# Fitting an antibody loop into a halobacterial monooxygenase

This site on an antibiotic biosynthesis monooxygenase from Halobacteria combines a largely nonpolar recess, formed by strands and helices, with a rim of charged and polar residues. A binder has to cover the oily surface while compensating the polar groups for any water it displaces.

Target sequence: MIIVSNHVRIPESHAETFVQRLKTSHGIEDQPGFVELRVLRPIDADGYITMTTWESQEDYEAWKEGAAFERAHADRSAEETFAAPNEVEIHEVVVERSSD

Starting antibody Fv: VH: QVQLVQSGAEVKKPGSSVKVSCKASGGTFSNVSVGWVRQAPGQGLEWVGSVDPDFETTNYARKFQGRVTITADKSSNIAYMELTSLRFEDTAVYYCARREVGLGGIPPPVRDDESIVWGQGTTVTVSS VL: QSALTQPPSASGSPGQSVTISCTGTYNDPRSFALLSWYQQHAGKVPKLMIFEVNKRASGVPDRFSGSKSGNTASLTVSGLQAEDEADYYCSSYDSSLGRWVFGGGTKLTVL

Modelled complex:
């Protein structure tokens, strides 16, 4: 299981619009191996994170190579006005514990 | 299905302005980019510019910078392209196009149909 | 550069196959993921024929097909008919320019 964190540097004036747009319907839920999407607002951090969880790195890599990822990449019009380029980090979940 | 309906043909004099409208039905201008493309008589297709209606951000081809304004009103689902200081070479058919877009590394919805929708075109004629 | 290059003309006889090429940026295969083909008859609006390289638009006959190899996309019209005589344009998103781009068009003549 892996977590992909996309760090997004959004001007404060655009923050609410960014959140509202990400609340709408997304096609990523239909991708093989997709587990969840979380959008993180900074409290004590630099910028927002769009965080996706995948069952495996293979599922994530297949999505990256598919048409869905190419459509996301071709969608740069709004993000070209952000304060900095997006940065992506990938982590493997090696310990998972949750409350009952 | 989303459809785009554009305003009617216009005849303008050199030096004047034109404003073309593009109304969406069967969908909204949320999570989209609205672009404008023109075709002069006997010529190919030429990109003019686009707007992201959610952020109200625009991108214009260098050739039109300073003469074009592209806007969108999400509440009415109407986008506009205004071109000023008209010249004879601005005579063309102007098309709007709507494309679903993603954000923050999240793609637009997966669809079985066309991801881009075009309006029917608006003929603008610049003559004296 | 990032422009799409098409031959200015192509021709074929009824029943033959004709292939129209569209050559784009050398090092960005993502520019071709959204590649589309449009048909335009004289005096008419462009009609979407192929989108996302090889997907036929609704109502388009299966004698129209799209493909790509490297930095070149191809539109193939098999079983050529008189009504296929038109201008054909490729279009894609150019990631280096951050905008949509169009080929110069190919005039297809049915002999």
């Amino acid at each position: 299981m892996i977590i992909v964190s996309n760090h997004v540097r959004i001007p404060e004036s655009h923050a609410e619009t960014f959140v509202q747009r990400l609340k709408t319907s997304h096609g990523i839920e239909d991708q093989p191996g997709f587990v969840e999407l979380r959008v993180l607002r900074p409290i004590d951090a630099d910028g927002y994170i769009t965080m996706t969880t995948w069952e495996s790195q293979e599922d994530y890599e297949a999505w990256k190579e598919g048409a869905a990822f190419e459509r996301a990449h071709a969608d740069r019009s709004a993000e070209e006005t952000f304060a900095a380029p997006n940065e992506v980090e990938i982590h493997e979940v090696v310990v998972e514990r949750s409350s009952d | 299905q989303v459809q785009l309906v554009q305003s009617g043909a216009e005849v303008k004099k050199p030096g004047s302005s034109v404003k073309v409208s593009c109304k969406a039905s069967g969908g909204t201008f949320s999570n989209v980019s609205v672009g404008w493309v023109r075709q002069a008589p006997g010529q190919g297709l030429e990109w003019v510019g686009s707007v992201d209606p959610d952020f109200e951000t625009t991108n214009y081809a260098r050739k039109f910078q300073g003469r074009v304004t592209i806007t969108a009103d999400k509440s009415s689902n109407i986008a506009y392209m205004e071109l000023t200081s008209l010249r004879f070479e601005d005579t063309a058919v102007y098309y709007c196009a709507r494309r679903e877009v993603g954000l923050g590394g999240i793609p637009p919805p997966v669809r079985d149909d066309e991801s881009i929708v075009w309006g029917q075109g608006t003929t603008v004629t610049v003559s004296s | 550069q990032s422009a799409l290059t098409q031959p200015p003309s192509a021709s074929g006889s009824p029943g033959q196959s004709v292939t129209i090429s569209c050559t784009g940026t050398y090092n960005d295969p993502r520019s071709f993921a959204l590649l589309s083909w449009y048909q335009q008859h004289a005096g008419k609006v462009p009609k979407l024929m192929i989108f996302e390289v090889n997907k036929r638009a609704s109502g388009v006959p299966d004698r129209f097909s799209g493909s790509k190899s490297g930095n070149t996309a191809s539109l193939t019209v098999s079983g050529l008919q008189a009504e296929d005589e038109a201008d054909y344009y490729c279009s894609s998103y150019d990631s280096s320019l951050g905008r949509w781009v169009f080929g110069g068009g190919t005039k297809l003549t049915v002999l």

Numbering is sequential along each chain. Antibody residues are marked heavy or light, and all others belong to the target. In the starting model, CDR-H3 reached into the recess, CDR-H2 lay against the helix carrying R21, and the light chain met the rim around E70 and R71. Every structure and outcome here was computed, and none was tested experimentally.

## 1. Heavy I106→R

Heavy I106→R, in CDR-H3, was predicted to weaken binding greatly relative to the start. The isoleucine had rested against L22, L37 and T50, whereas the arginine candidate could not be placed reliably. Burying a long, charged side chain in that mostly nonpolar patch was probably too costly.

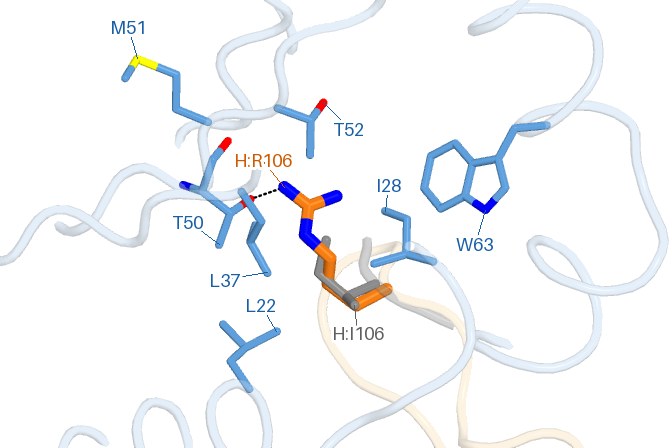
Heavy I106→R, with the old side chain gray, the new one orange, and target residues including L22, L37 and T50 blue. The close-ups each come from a single predicted structure, whose polar contacts are dashed; the text goes by what most predictions agree on, which may be fewer bonds.

## 2. Heavy P108→F

With heavy P108→F, the antibody was predicted to bind worse. This CDR-H3 position traded contact with R71 for contact with S25, and the backbone of heavy G104 lost its hydrogen bonds to N6 and T50. Proline's rigid ring may have helped position the rest of the loop.

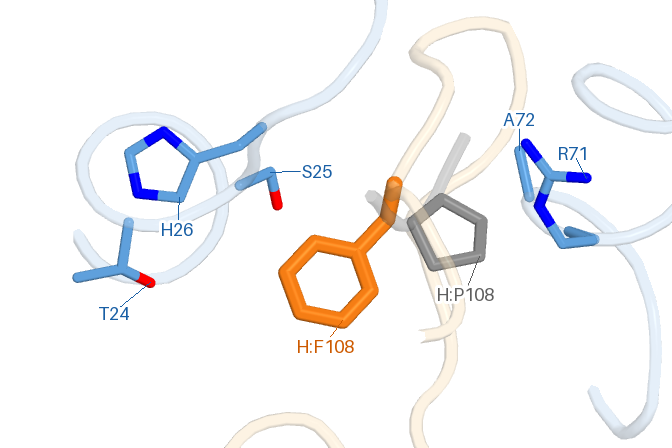
Heavy P108→F beside target S25, H26 and R71.

## 3. Heavy N31→D + heavy P109→A

Heavy N31→D + heavy P109→A was predicted to destabilize the complex. In CDR-H1, the aspartate kept the hydrogen bond to T24 and turned packing against R21 into a salt bridge. In CDR-H3, the alanine lay against H26 and made a backbone hydrogen bond to it, where proline had only grazed S25 and H26. These apparently useful contacts did not explain the result, and the start remained the running best.

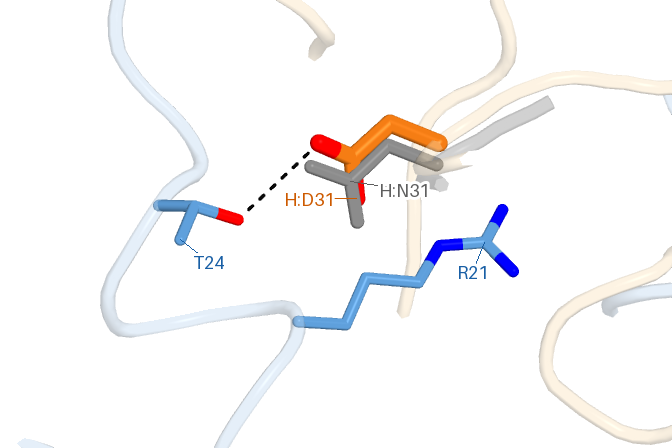
Heavy N31→D with target R21 and T24.

## 4. Heavy G104→L + heavy P109→S

The CDR-H3 pair heavy G104→L + heavy P109→S was predicted to strengthen binding. The glycine backbone had hydrogen-bonded to N6, T50 and E79. Leucine kept the bond to E79 and added packing against F18, E79 and F82, while serine settled against H26. Nearby, the backbones of heavy G105 and heavy P107 gained hydrogen bonds to W63 and G27, respectively.

Filling space beside aromatic rings plausibly helped, although neither mutation was tried alone. Both were carried forward in the new running best.

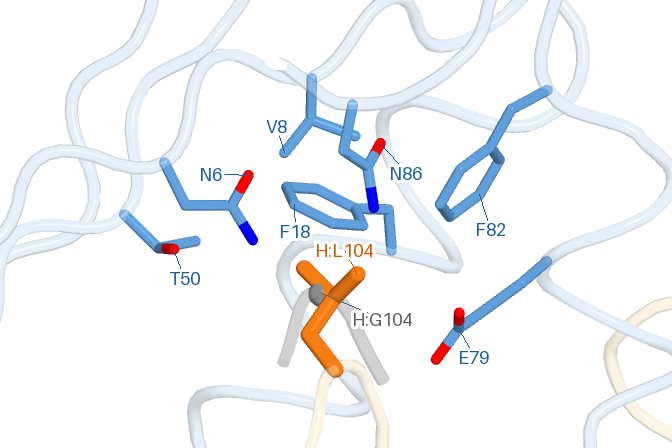
Heavy G104→L among target N6, F18, T50, E79 and F82.

## 5. Heavy I106→T

Compared with candidate 4, heavy I106→T was predicted to bind much worse. Isoleucine had spanned L22, S25, I28 and L37, but threonine reached only L22. Threonine is smaller and more polar, so this result and the arginine one together suggested a need for nonpolar bulk here.

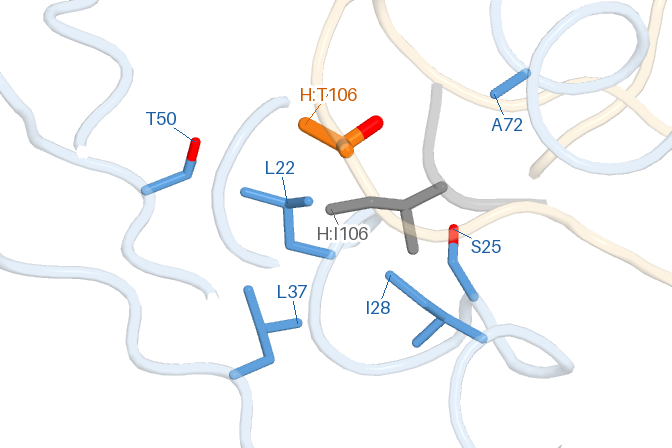
Heavy I106→T near target L22, S25, I28 and L37.

## 6. Heavy L104→I

Heavy L104→I was predicted to destabilize the complex severely. Isoleucine retained contact with F82 but lost F18 and E79, including the backbone hydrogen bond. Since the two side chains are isomers, shape was the likely cause: branching next to the backbone may have kept isoleucine from seating as leucine did.

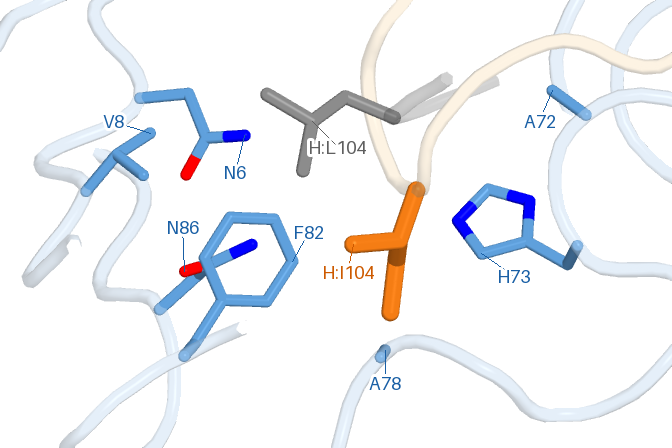
Heavy L104→I with target V8, A78 and F82.

## 7. Heavy G102→D

The candidate carrying heavy G102→D was predicted to bind far worse. This CDR-H3 glycine had hydrogen-bonded to R21 through its backbone. Aspartate lost that bond and merely brushed A68, R71 and A72, perhaps shifting the loop without finding a firm partner for its charge.

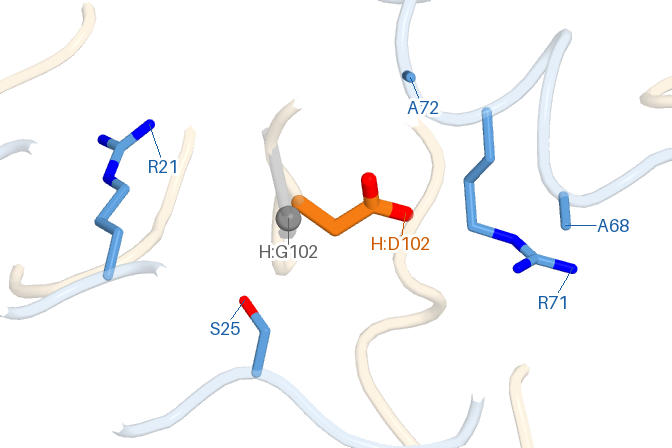
Heavy G102→D alongside target R21, A68, R71 and A72.

## 8. Heavy G102→F

At the same position, heavy G102→F was predicted to weaken binding sharply. The ring lay against R71 and A72, but the bond to R21 disappeared and heavy P107 lost contact with A68 and R71. Similar outcomes for such different side chains suggested that the loop relied on glycine's small size or backbone freedom.

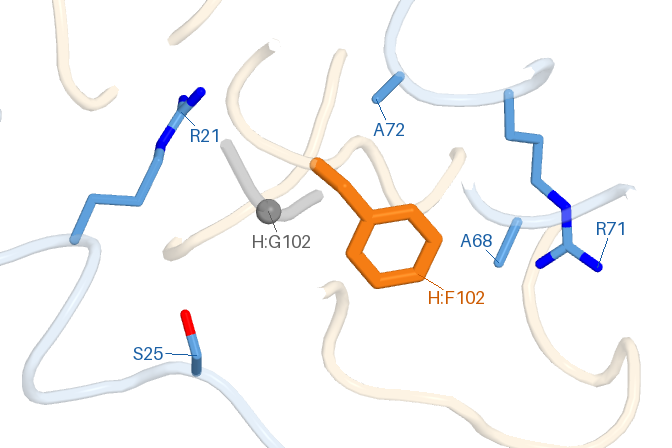
Heavy G102→F with target R21, R71 and A72.

## 9. Heavy L103→K + heavy G105→K

Heavy L103→K + heavy G105→K was predicted to destabilize the complex greatly. In CDR-H3, the leucine had contacted F18 and R21, and the glycine backbone had bonded to W63. No dependable arrangement emerged for the candidate. Pushing positive charges toward the recess was a likely problem, though the mutations' effects could not be separated.

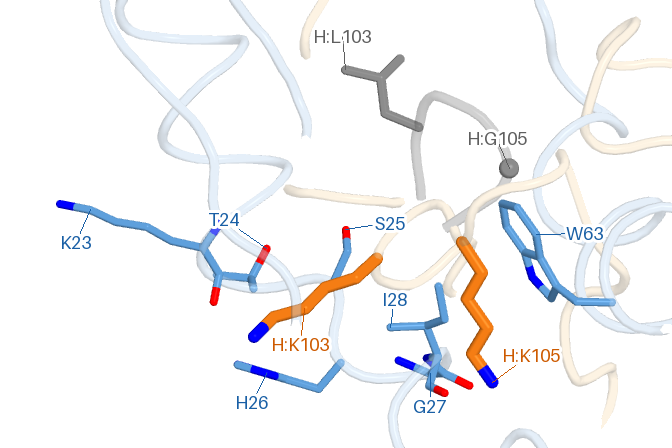
Heavy L103→K + heavy G105→K, overlaid on the earlier pose, with target S25, H26, I28 and W63.

## 10. Heavy G102→W + light L34→K

With heavy G102→W + light L34→K, the antibody was predicted to bind much worse. The glycine had bonded to R21, and the CDR-L1 leucine had leaned on E70 and R71. The new geometry was too uncertain to assign contacts. Tryptophan may have crowded the loop, and lysine beside R71 could also have contributed.

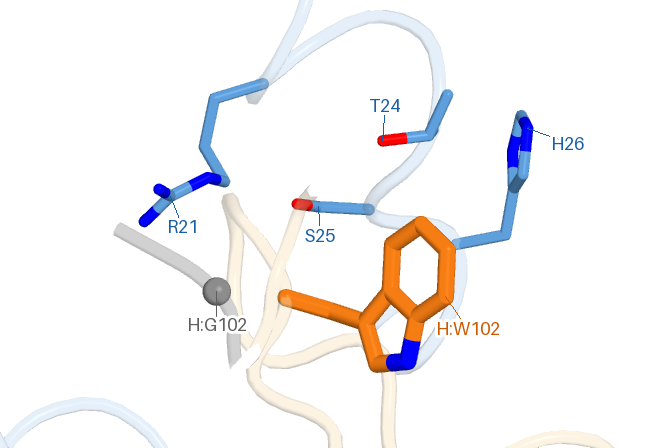
Heavy G102→W, overlaid on the earlier pose, with target R21, T24, S25 and H26.

## 11. Light Y93→I

Light Y93→I, in CDR-L3, was predicted to stabilize the complex. Tyrosine had packed against H73 and A74 and hydrogen-bonded to their backbone, while isoleucine kept only the packing with A74. Elsewhere, heavy S33 met D75 and heavy G102 gained a backbone hydrogen bond to A72, although heavy N31 lost its bond to R21.

The smaller side chain may have let this stretch of the target settle against the heavy chain. The mutation joined those of candidate 4 in the running best.

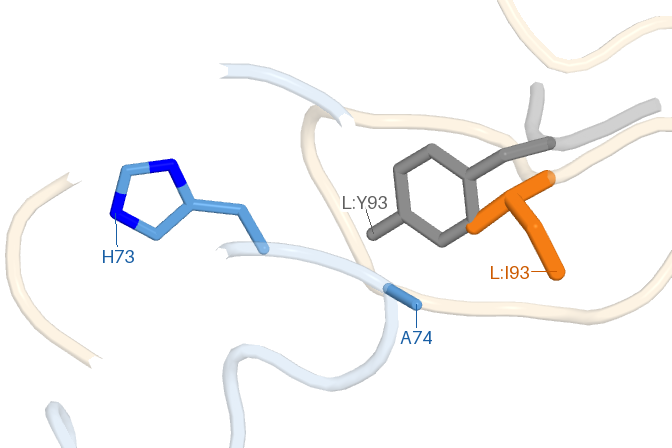
Light Y93→I beside target H73 and A74.

## 12. Light W100→T

Adding light W100→T, also in CDR-L3, was predicted to strengthen binding. Tryptophan had only skimmed A74, and threonine made no persistent target contact. Light E52 gained contact with A67, while heavy P107 lost I28. These changes offered no clear explanation, so the effect may have been indirect. This candidate became the running best.

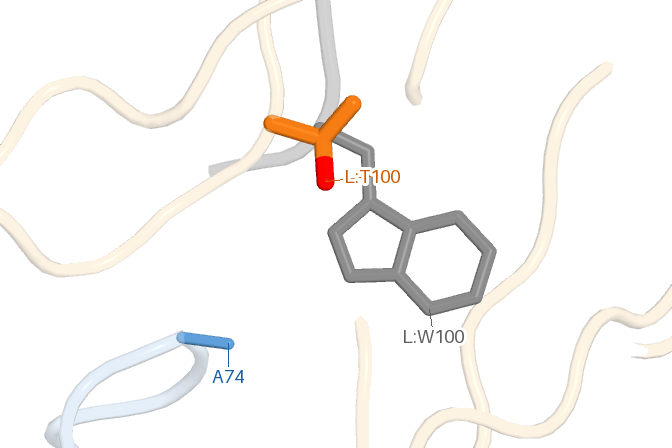
Light W100→T with target A74.

## 13. Heavy D52→L

Against candidate 12, heavy D52→L was predicted to weaken binding greatly. The CDR-H2 aspartate had formed a salt bridge with R21. Leucine touched A78 instead, and heavy G102 shifted its backbone bond from A72 to R71. The new packing apparently could not make up for the lost charge pairing.

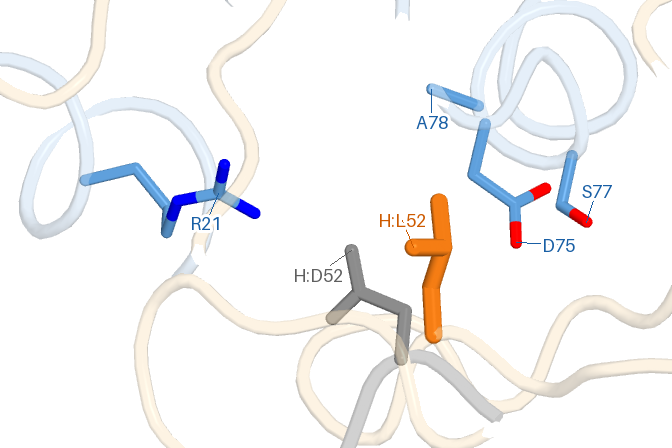
Heavy D52→L near target R21, D75, S77 and A78.

## 14. Heavy L104→Y

Heavy L104→Y gave a candidate predicted to bind far worse. In the running best, leucine sat against V8, F18, T50 and F82. Tyrosine lost T50 but added E79 and N86, with a backbone hydrogen bond to E79. Meanwhile, heavy R99 and heavy V101 lost contact with A74 and D75, respectively. The larger, hydroxyl-bearing ring may have fitted only by displacing other parts of the loop.

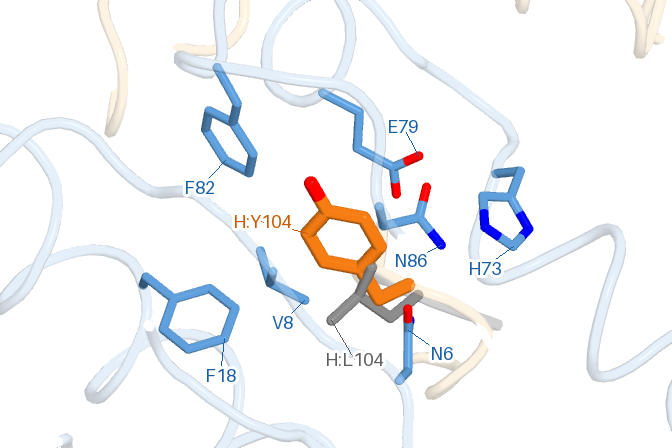
Heavy L104→Y among target V8, F18, E79, F82 and N86.

## 15. Heavy F55→L + light L34→Q

Heavy F55→L + light L34→Q was predicted to destabilize the complex severely. The CDR-H2 phenylalanine had covered H14, T17, F18, R21 and A78, and the light-chain leucine had met E70 and R71. The candidate had no trustworthy placement. Losing the broad ring, making the rim contact polar, or both could have been responsible.

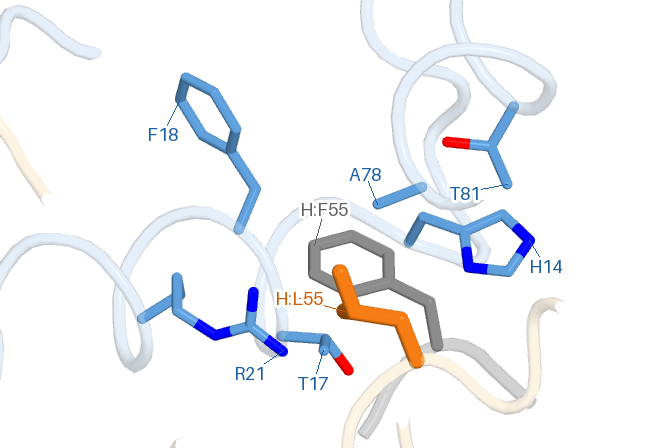
Heavy F55→L, overlaid on the earlier pose, with target H14, T17, F18, R21 and A78.

## The resulting design

Candidate 12 was the overall best. It carried heavy G104→L + heavy P109→S + light Y93→I + light W100→T and was predicted to bind far better than the start, with a confidently modelled interface.

Final sequences: VH: QVQLVQSGAEVKKPGSSVKVSCKASGGTFSNVSVGWVRQAPGQGLEWVGSVDPDFETTNYARKFQGRVTITADKSSNIAYMELTSLRFEDTAVYYCARREVGLLGIPPSVRDDESIVWGQGTTVTVSS VL: QSALTQPPSASGSPGQSVTISCTGTYNDPRSFALLSWYQQHAGKVPKLMIFEVNKRASGVPDRFSGSKSGNTASLTVSGLQAEDEADYYCSSIDSSLGRTVFGGGTKLTVL

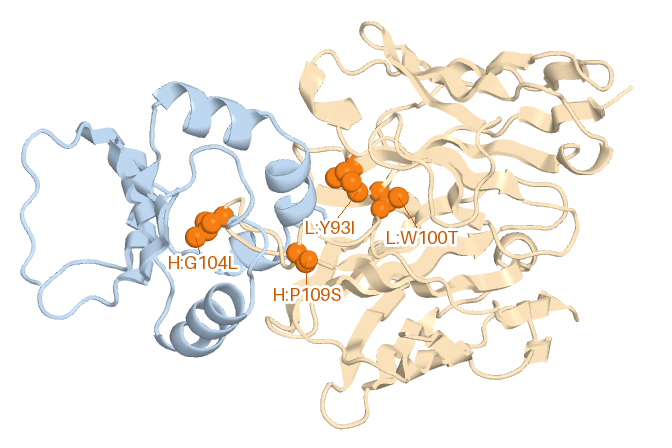
The final complex, with the target pale blue, the antibody pale orange, and side chains that differ from the start as orange spheres.

## What the predictions favored

In the recess, the predictions favored aliphatic side chains of particular shapes: heavy L103 against F18 and F82, heavy L104 reaching V8 and T50, and heavy I106 against L22, I28 and L37. Heavy G102 and heavy G105 supplied backbone hydrogen bonds, and proline was preferred to phenylalanine at heavy 108.

At the rim, the favored design paired acidic heavy D52 and heavy D54 with R21, and light E52 with R71. It kept aromatic heavy F55 and nonpolar light L34, though these were only mutated alongside another change. Smaller residues were preferred to the original aromatics at light 93 and light 100.

The predictions argued against charged or polar replacements at heavy 106, added side chains at heavy 102, isoleucine or tyrosine at heavy 104, and loss of the acid at heavy 52. New contacts at a mutated residue were a poor guide alone and had to be weighed against changes across the rest of the interface.